# Fitting a nanobody to a cyanobacterial ParB/Sulfiredoxin domain

The surface this nanobody covers is made mostly of loops, with a little helix at its edge. It belongs to a ParB/Sulfiredoxin domain-containing protein from Cyanophyceae. All structures and effects on binding described here come from computation, and none is measured in an experiment.

Target sequence: MPQTQRVSLSEIRHVDRSELRESRLNTLLNGYLPFEKVLESSSDPIALYPGTKPYDICDGRHRIYLARQKGYSSVSVVFA

Starting nanobody: EVQLVESGGGLVQAGGSLRLSCVASGIVSLSDFMAWYRQPPGNERDWVATIFDGKTKEADSVKGRFTVSRDNAKNTLYLQMNSLEPEDTATYYCWDVRKRIWGQGTLVTVSS

Residues are numbered sequentially along each chain, without an antibody numbering scheme. Every edit is in the binder, and each variant is made from and compared with the incumbent, the best design so far.

## 1. What do Phe33 to Tyr and Ala35 to Gly do?

Both residues lie in CDR1, and their contacts are unknown because the starting design has no reliable placement on the target. The pair is predicted to be deleterious. The variant cannot be placed reliably either, so contacts offer no explanation.

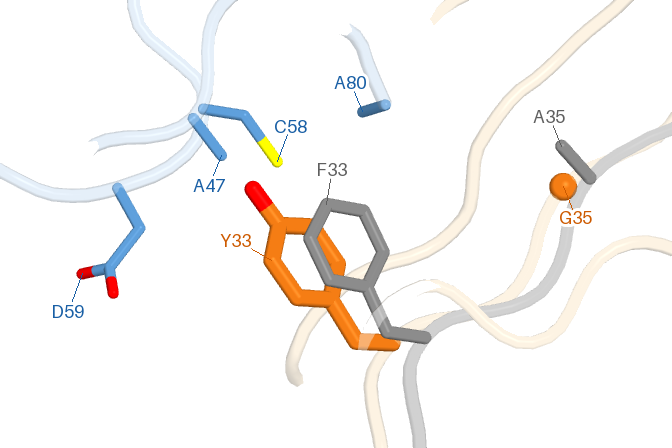
Phe33 to Tyr and Ala35 to Gly near target Ala47, Cys58, Asp59 and Ala80, with old side chains gray, new ones orange and target residues blue. Throughout, dashed lines are the polar contacts of just the one model drawn; the description keeps to bonds found in a majority of the models.

## 2. How does Thr50 to Arg fare?

This edit puts a long, positive side chain in place of a small CDR2 residue with no established partners. The variant is less likely to bind, by the model. Its position remains uncertain, leaving the cause open.

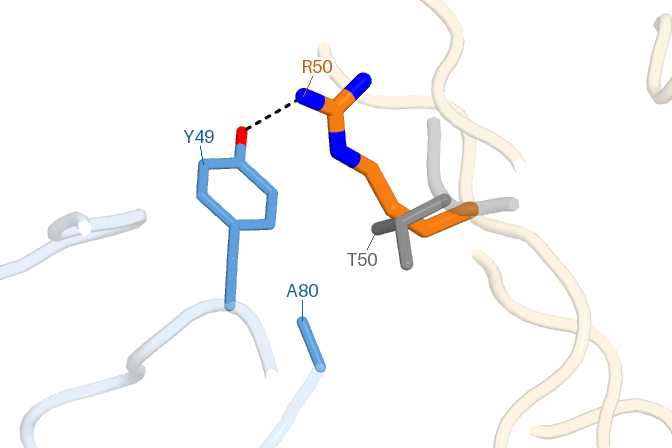
Thr50 to Arg near target Tyr49 and Ala80.

## 3. What comes of Ala35 to Met, Phe52 to Trp and Lys57 to Phe?

These edits add hydrophobic bulk to CDR1 and CDR2, at positions whose contacts are still unknown. Together they are predicted to be deleterious. No dependable binding mode emerges, and no single edit can be blamed.

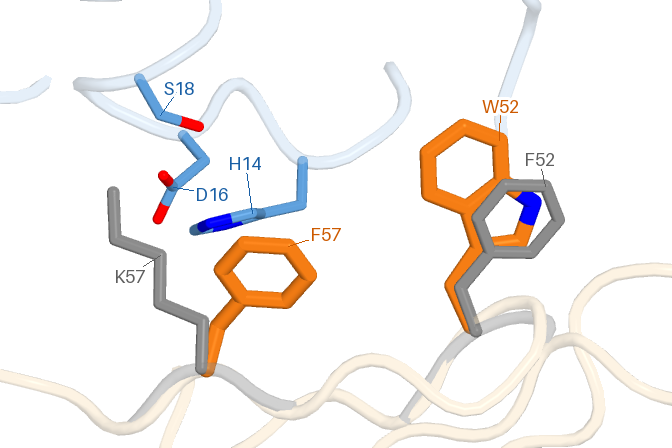
Lys57 to Phe and Phe52 to Trp near target His14, Asp16 and Ser18, with the old binder laid onto the new pose.

## 4. What about Lys57 to Tyr and Arg100 to Tyr?

Positive residues in CDR2 and CDR3, neither with known partners, become aromatic. By the model, binding becomes less likely. The complex is again too uncertain to show why.

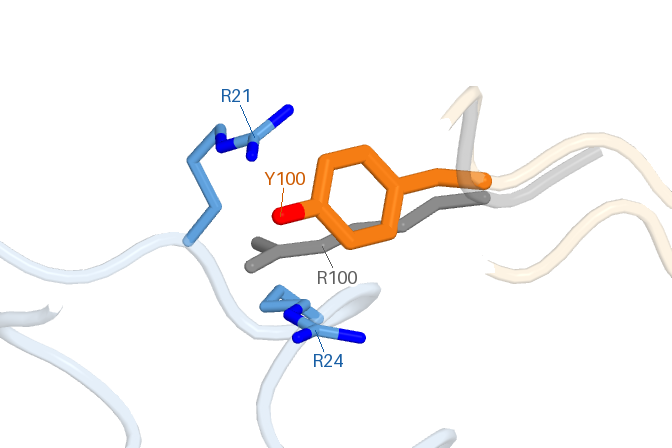
Arg100 to Tyr near target Arg21 and Arg24, with the old binder laid onto the new pose.

## 5. Do Phe52 to His and Lys55 to Arg matter?

Neither CDR2 residue has defined contacts in the incumbent. The combination is predicted to be neutral. The variant still finds no convincing position, and the starting design remains the incumbent.

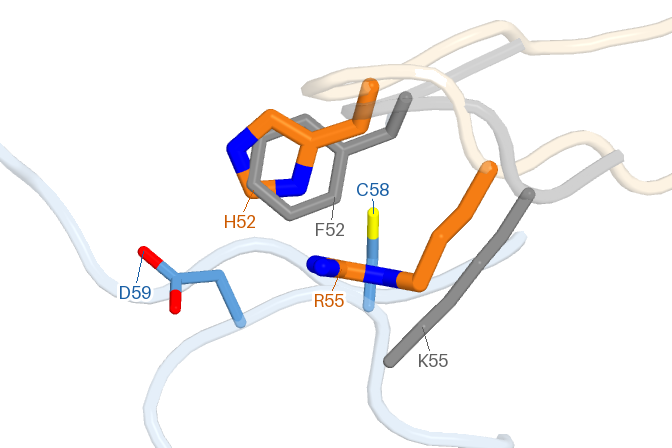
Phe52 to His and Lys55 to Arg near target Cys58 and Asp59.

## 6. What follows from Asp32 to Pro and Arg100 to Asp?

Asp32 in CDR1 and Arg100 in CDR3 have no assignable contacts. With both edits, the design is far more likely to bind, by the model, and becomes the incumbent.

The nanobody now has a well-defined placement. Its Asp100 rests against target Met1 and Pro2, while Pro32 has no consistent partner. Proline may stiffen CDR1, and a negative charge may suit the start of the target chain, but this variant cannot separate the two effects.

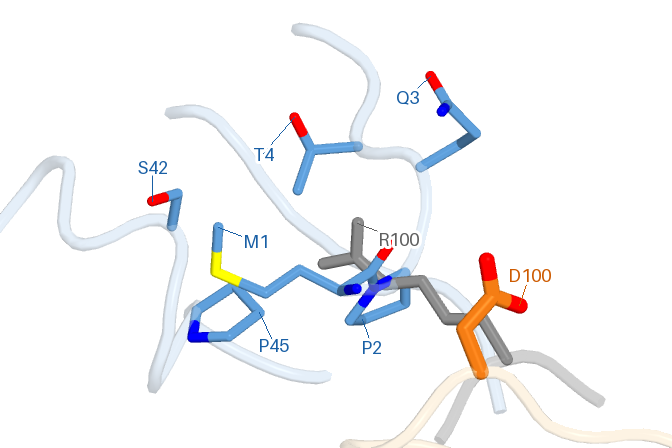
Arg100 to Asp beside target Met1, Pro2, Gln3 and Thr4.

## 7. What does Val97 to Ile change?

Val97, in CDR3, nestles against target Val78 and Ala80. Lengthening it by one carbon is predicted to be deleterious. Ile97 keeps the same partners, so the contacts do not explain the loss, though the space may be too tight for it.

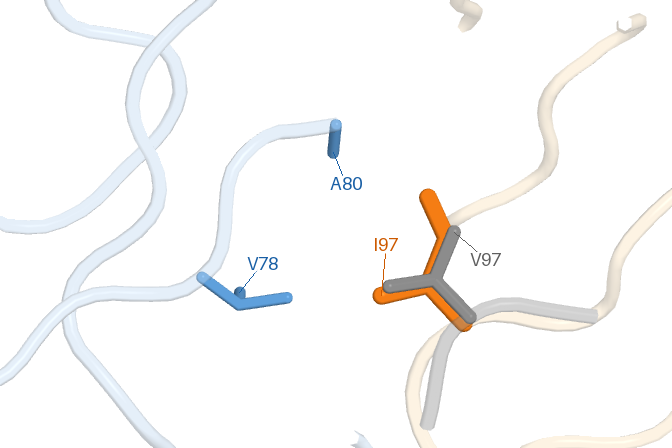
Val97 to Ile beside target Val78 and Ala80.

## 8. And Val97 to Ala?

This edit shortens the same side chain lying on target Val78 and Ala80. The variant is much less likely to bind, by the model, and loses its reliable placement. Alanine probably leaves a gap in the hydrophobic packing. Taken with the isoleucine result, this suggests a site sized for valine.

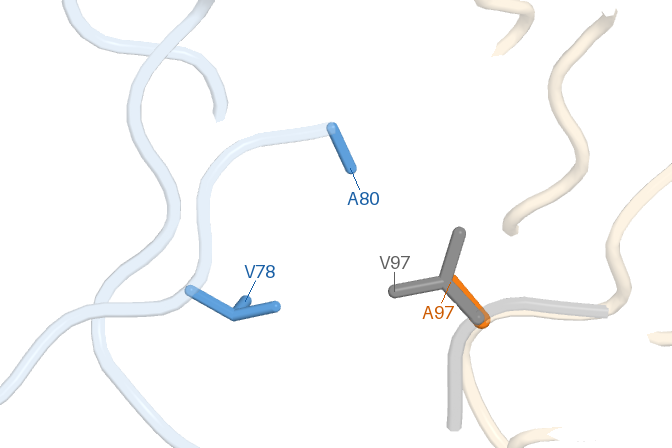
Val97 to Ala beside target Val78 and Ala80, with the variant laid onto the earlier design's pose.

## 9. What is the effect of Phe52 to Leu?

The ring of Phe52, in CDR2, lies against target Cys58 and Asp59. The edit is predicted to be beneficial and is carried forward. Leu52 touches the same residues, so the reason can only be guessed: a smaller, more flexible nonpolar side chain may fit this loop more comfortably.

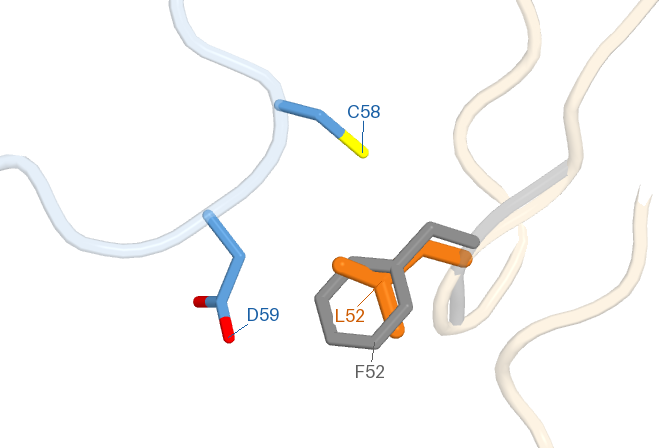
Phe52 to Leu beside target Cys58 and Asp59.

## 10. How do Met34 to Val, Lys55 to Gly and Asp100 to Lys play out?

Met34 in CDR1 and Lys55 in CDR2 make no lasting contact, while Asp100 sits on target Met1 and Pro2. The set is predicted to be strongly deleterious, and the defined binding mode disappears. Restoring a positive charge at position 100 is a plausible cause, although the other edits could disturb their loops.

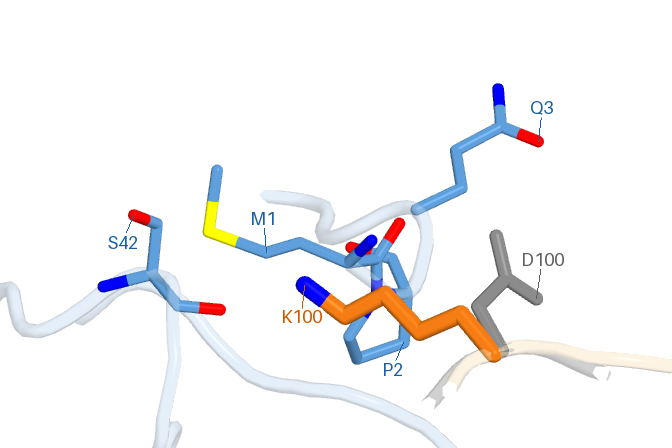
Asp100 to Lys near target Met1, Pro2, Gln3 and Ser42, with the variant laid onto the earlier design's pose.

## 11. What happens with Phe33 to Met and Asp100 to Thr?

Phe33 covers target Ala47, Cys58 and Ala80, and Asp100 meets target Met1 and Pro2. By the model, this variant is far less likely to bind.

Met33 no longer reaches Ala80, and Thr100 has no stable partner. Binder Trp47 leaves Ala80, and binder Thr50 loses its hydrogen bond to that residue's backbone. Binder Tyr37 moves onto Ala80, shifting its hydrogen bond there from the backbone of target Phe79. The interface seems to settle differently, and either edit could be responsible.

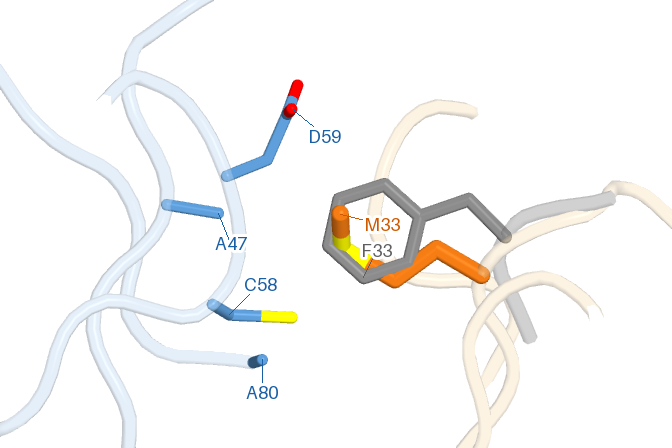
Phe33 to Met beside target Ala47, Cys58, Asp59 and Ala80.

## 12. Where do Phe33 to Leu, Lys55 to Arg and Glu58 to Tyr lead?

Phe33 lies on target Ala47, Cys58 and Ala80, whereas CDR2 residues Lys55 and Glu58 have no regular partners. The combination is predicted to be beneficial, making this variant the incumbent.

Arg55 forms a hydrogen bond to the backbone of target Cys58, despite coming near the positive target Arg61. Leu33 only grazes Ala47 and Cys58, binder Tyr58 has no persistent contact, and binder Trp47 loses touch with Ala80. The new bond may help, but the gain belongs to the edits as a group.

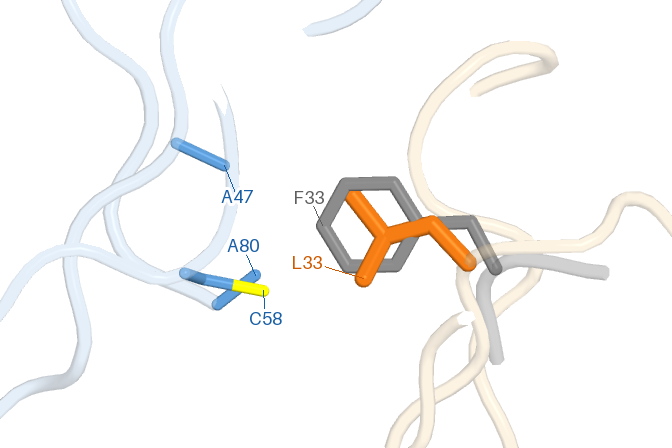
Phe33 to Leu beside target Ala47, Cys58 and Ala80.

## 13. What results from Leu52 to Tyr, Arg55 to Lys and Arg98 to Thr?

Leu52 contacts target Cys58 and Asp59, and Arg55 bonds to the Cys58 backbone. Arg98, in CDR3, forms salt bridges with target Asp44 and Asp59. The variant is less likely to bind, by the model.

Tyr52 retains the packing and adds a hydrogen bond to Asp59, but Lys55 makes no dependable contact and Thr98 merely brushes target Pro2 and Ser43. Losing the salt bridges may outweigh the added bond.

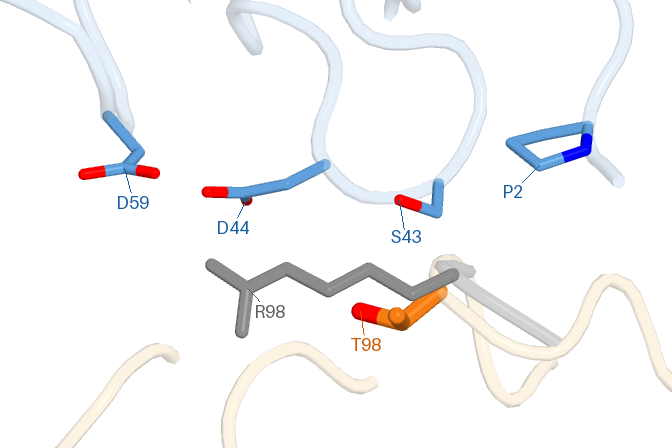
Arg98 to Thr near target Pro2, Ser43, Asp44 and Asp59.

## 14. What does Asp100 to Thr do alone?

Asp100 still leans on target Met1 and Pro2. This single edit is predicted to be strongly deleterious.

Thr100 only skims target Met1, Pro2 and Gln3. Binder Trp95 comes off target Val78 and Ala80, and binder Thr50 loses its hydrogen bond to the Ala80 backbone while binder Tyr37 gains one. Aspartate thus appears to steady the wider interface, perhaps through attraction to the target's amino terminus.

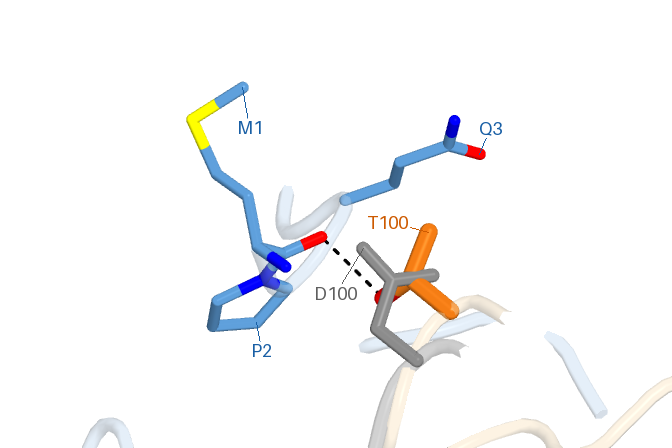
Asp100 to Thr beside target Met1, Pro2 and Gln3.

## 15. How about Leu52 to Phe, Lys57 to Arg and Val97 to Thr?

Leu52 touches target Cys58 and Asp59, and Val97 touches target Val78 and Ala80. Lys57 lies along target Tyr49 and forms a salt bridge with target Asp56. Binding becomes much less likely, by the model.

Phe52 and Arg57 preserve those contacts, but Thr97 retains only a faint touch on Ala80. Binder Arg55 loses its backbone bond, while binder Trp47 regains Ala80. A polar hydroxyl probably suits the hydrophobic patch poorly, and the return to Phe52 undoes an earlier predicted gain.

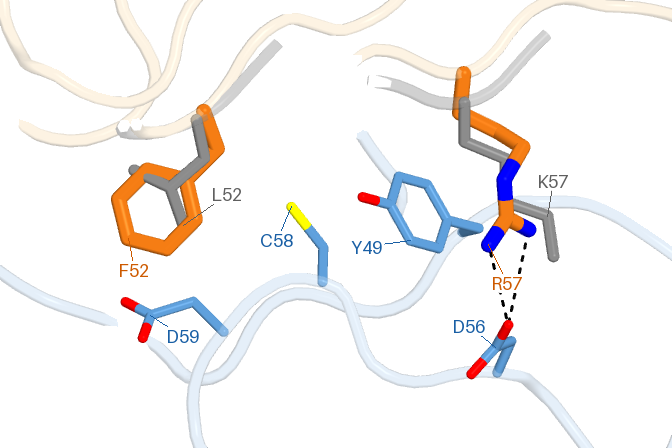
Lys57 to Arg and Leu52 to Phe beside target Tyr49, Asp56, Cys58 and Asp59.

## 16. What do Lys57 to Asn, Arg98 to Asn and Asp100 to Phe bring?

Lys57 pairs with target Asp56 and rests on Tyr49, Arg98 pairs with target Asp44 and Asp59, and Asp100 meets target Met1 and Pro2. Removing these charges is predicted to be highly deleterious.

Asn57 keeps only Tyr49, Asn98 bonds to the backbone of target Ser43, and Phe100 moves to target Gln3, Thr4 and Val78. Binder Trp95 loses Val78, and binder Trp47 picks up Ala80. The new contacts apparently cannot replace the salt bridges and Asp100 together.

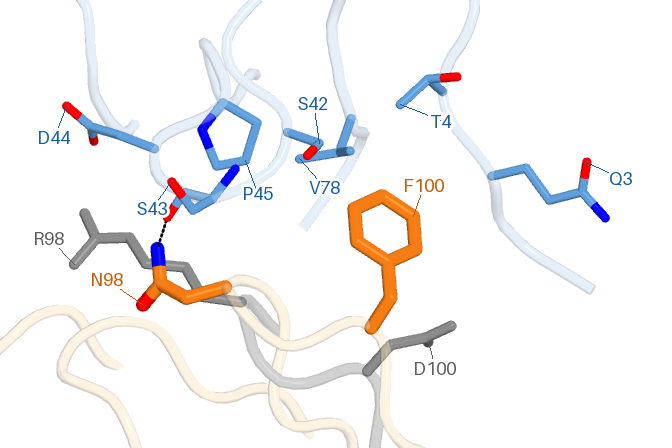
Asp100 to Phe and Arg98 to Asn near target Gln3, Thr4, Ser43, Asp44 and Val78.

## 17. What difference does Leu52 to Asp make?

Leu52 offers a nonpolar surface to target Cys58 and Asp59. With aspartate there, the design is less likely to bind, by the model. Asp52 still touches Cys58 but brings its negative charge close to Asp59. Repulsion is a likely cause, even though binder Arg98 gains a hydrogen bond to the backbone of target Pro45.

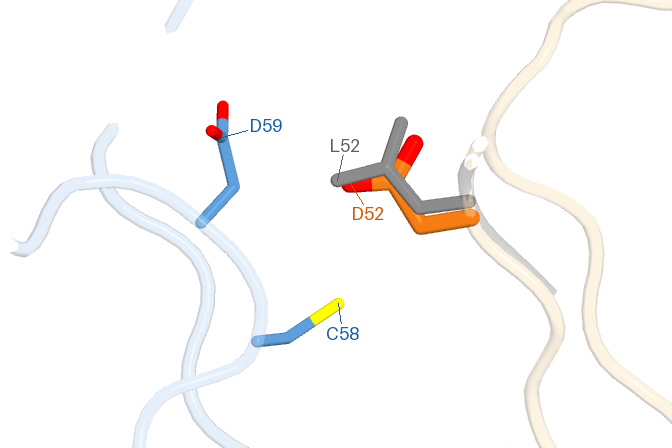
Leu52 to Asp beside target Cys58 and Asp59.

## 18. Does Gly54 to Asp have an effect?

Gly54, in CDR2, has no consistent contact with the target. The edit is predicted to be neutral, and the incumbent stays. Asp54 also finds no steady partner. Neighbouring Arg55 loses its hydrogen bond to target Cys58, which suggests that this bond is not essential.

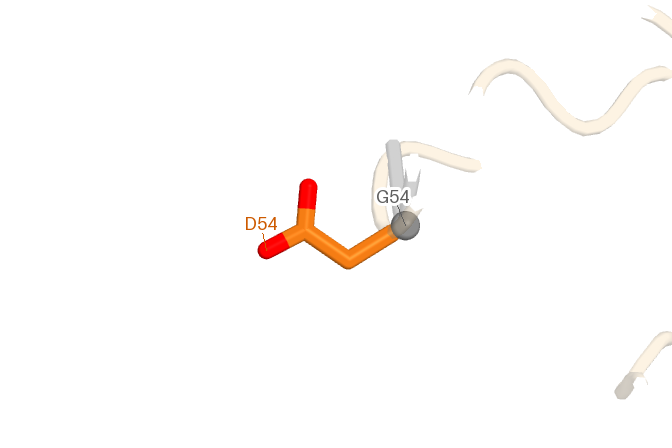
Gly54 to Asp, with no target residue close enough to be drawn.

## What does this target want from a binder?

The best design is variant 12, which carries Asp32 to Pro, Phe33 to Leu, Phe52 to Leu, Lys55 to Arg, Glu58 to Tyr and Arg100 to Asp. By the model, it is far more likely to bind than the start, and its interface is confidently placed.

Final nanobody: EVQLVESGGGLVQAGGSLRLSCVASGIVSLSPLMAWYRQPPGNERDWVATILDGRTKYADSVKGRFTVSRDNAKNTLYLQMNSLEPEDTATYYCWDVRKDIWGQGTLVTVSS

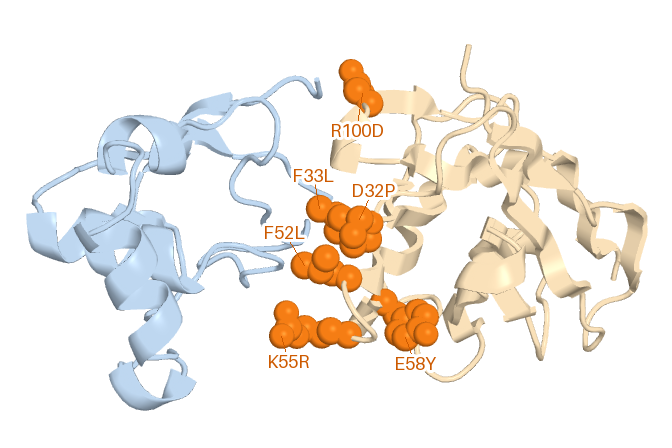
The whole final complex, with the target pale blue, the binder pale orange and the side chains that differ from the start as orange spheres.

The predictions favor close nonpolar packing on target Val78 and Ala80, supplied by binder Trp95 and Val97, with valine preferred to larger or smaller replacements. Binder Thr50 bonds to the Ala80 backbone and joins framework Trp47 on target Tyr49. They also favor aspartate at binder position 100, against target Met1 and Pro2, and a medium-sized nonpolar residue such as leucine at 52, against target Cys58 and Asp59.

Positive side chains at binder positions 57 and 98 appear to suit target Asp56, Asp44 and Asp59, although neither position is edited alone. Binder position 54 tolerates aspartate. The predictions argue against a negative charge at 52, against resizing Val97, and against giving up Asp100, whose replacement by threonine is enough to unsettle contacts across the interface.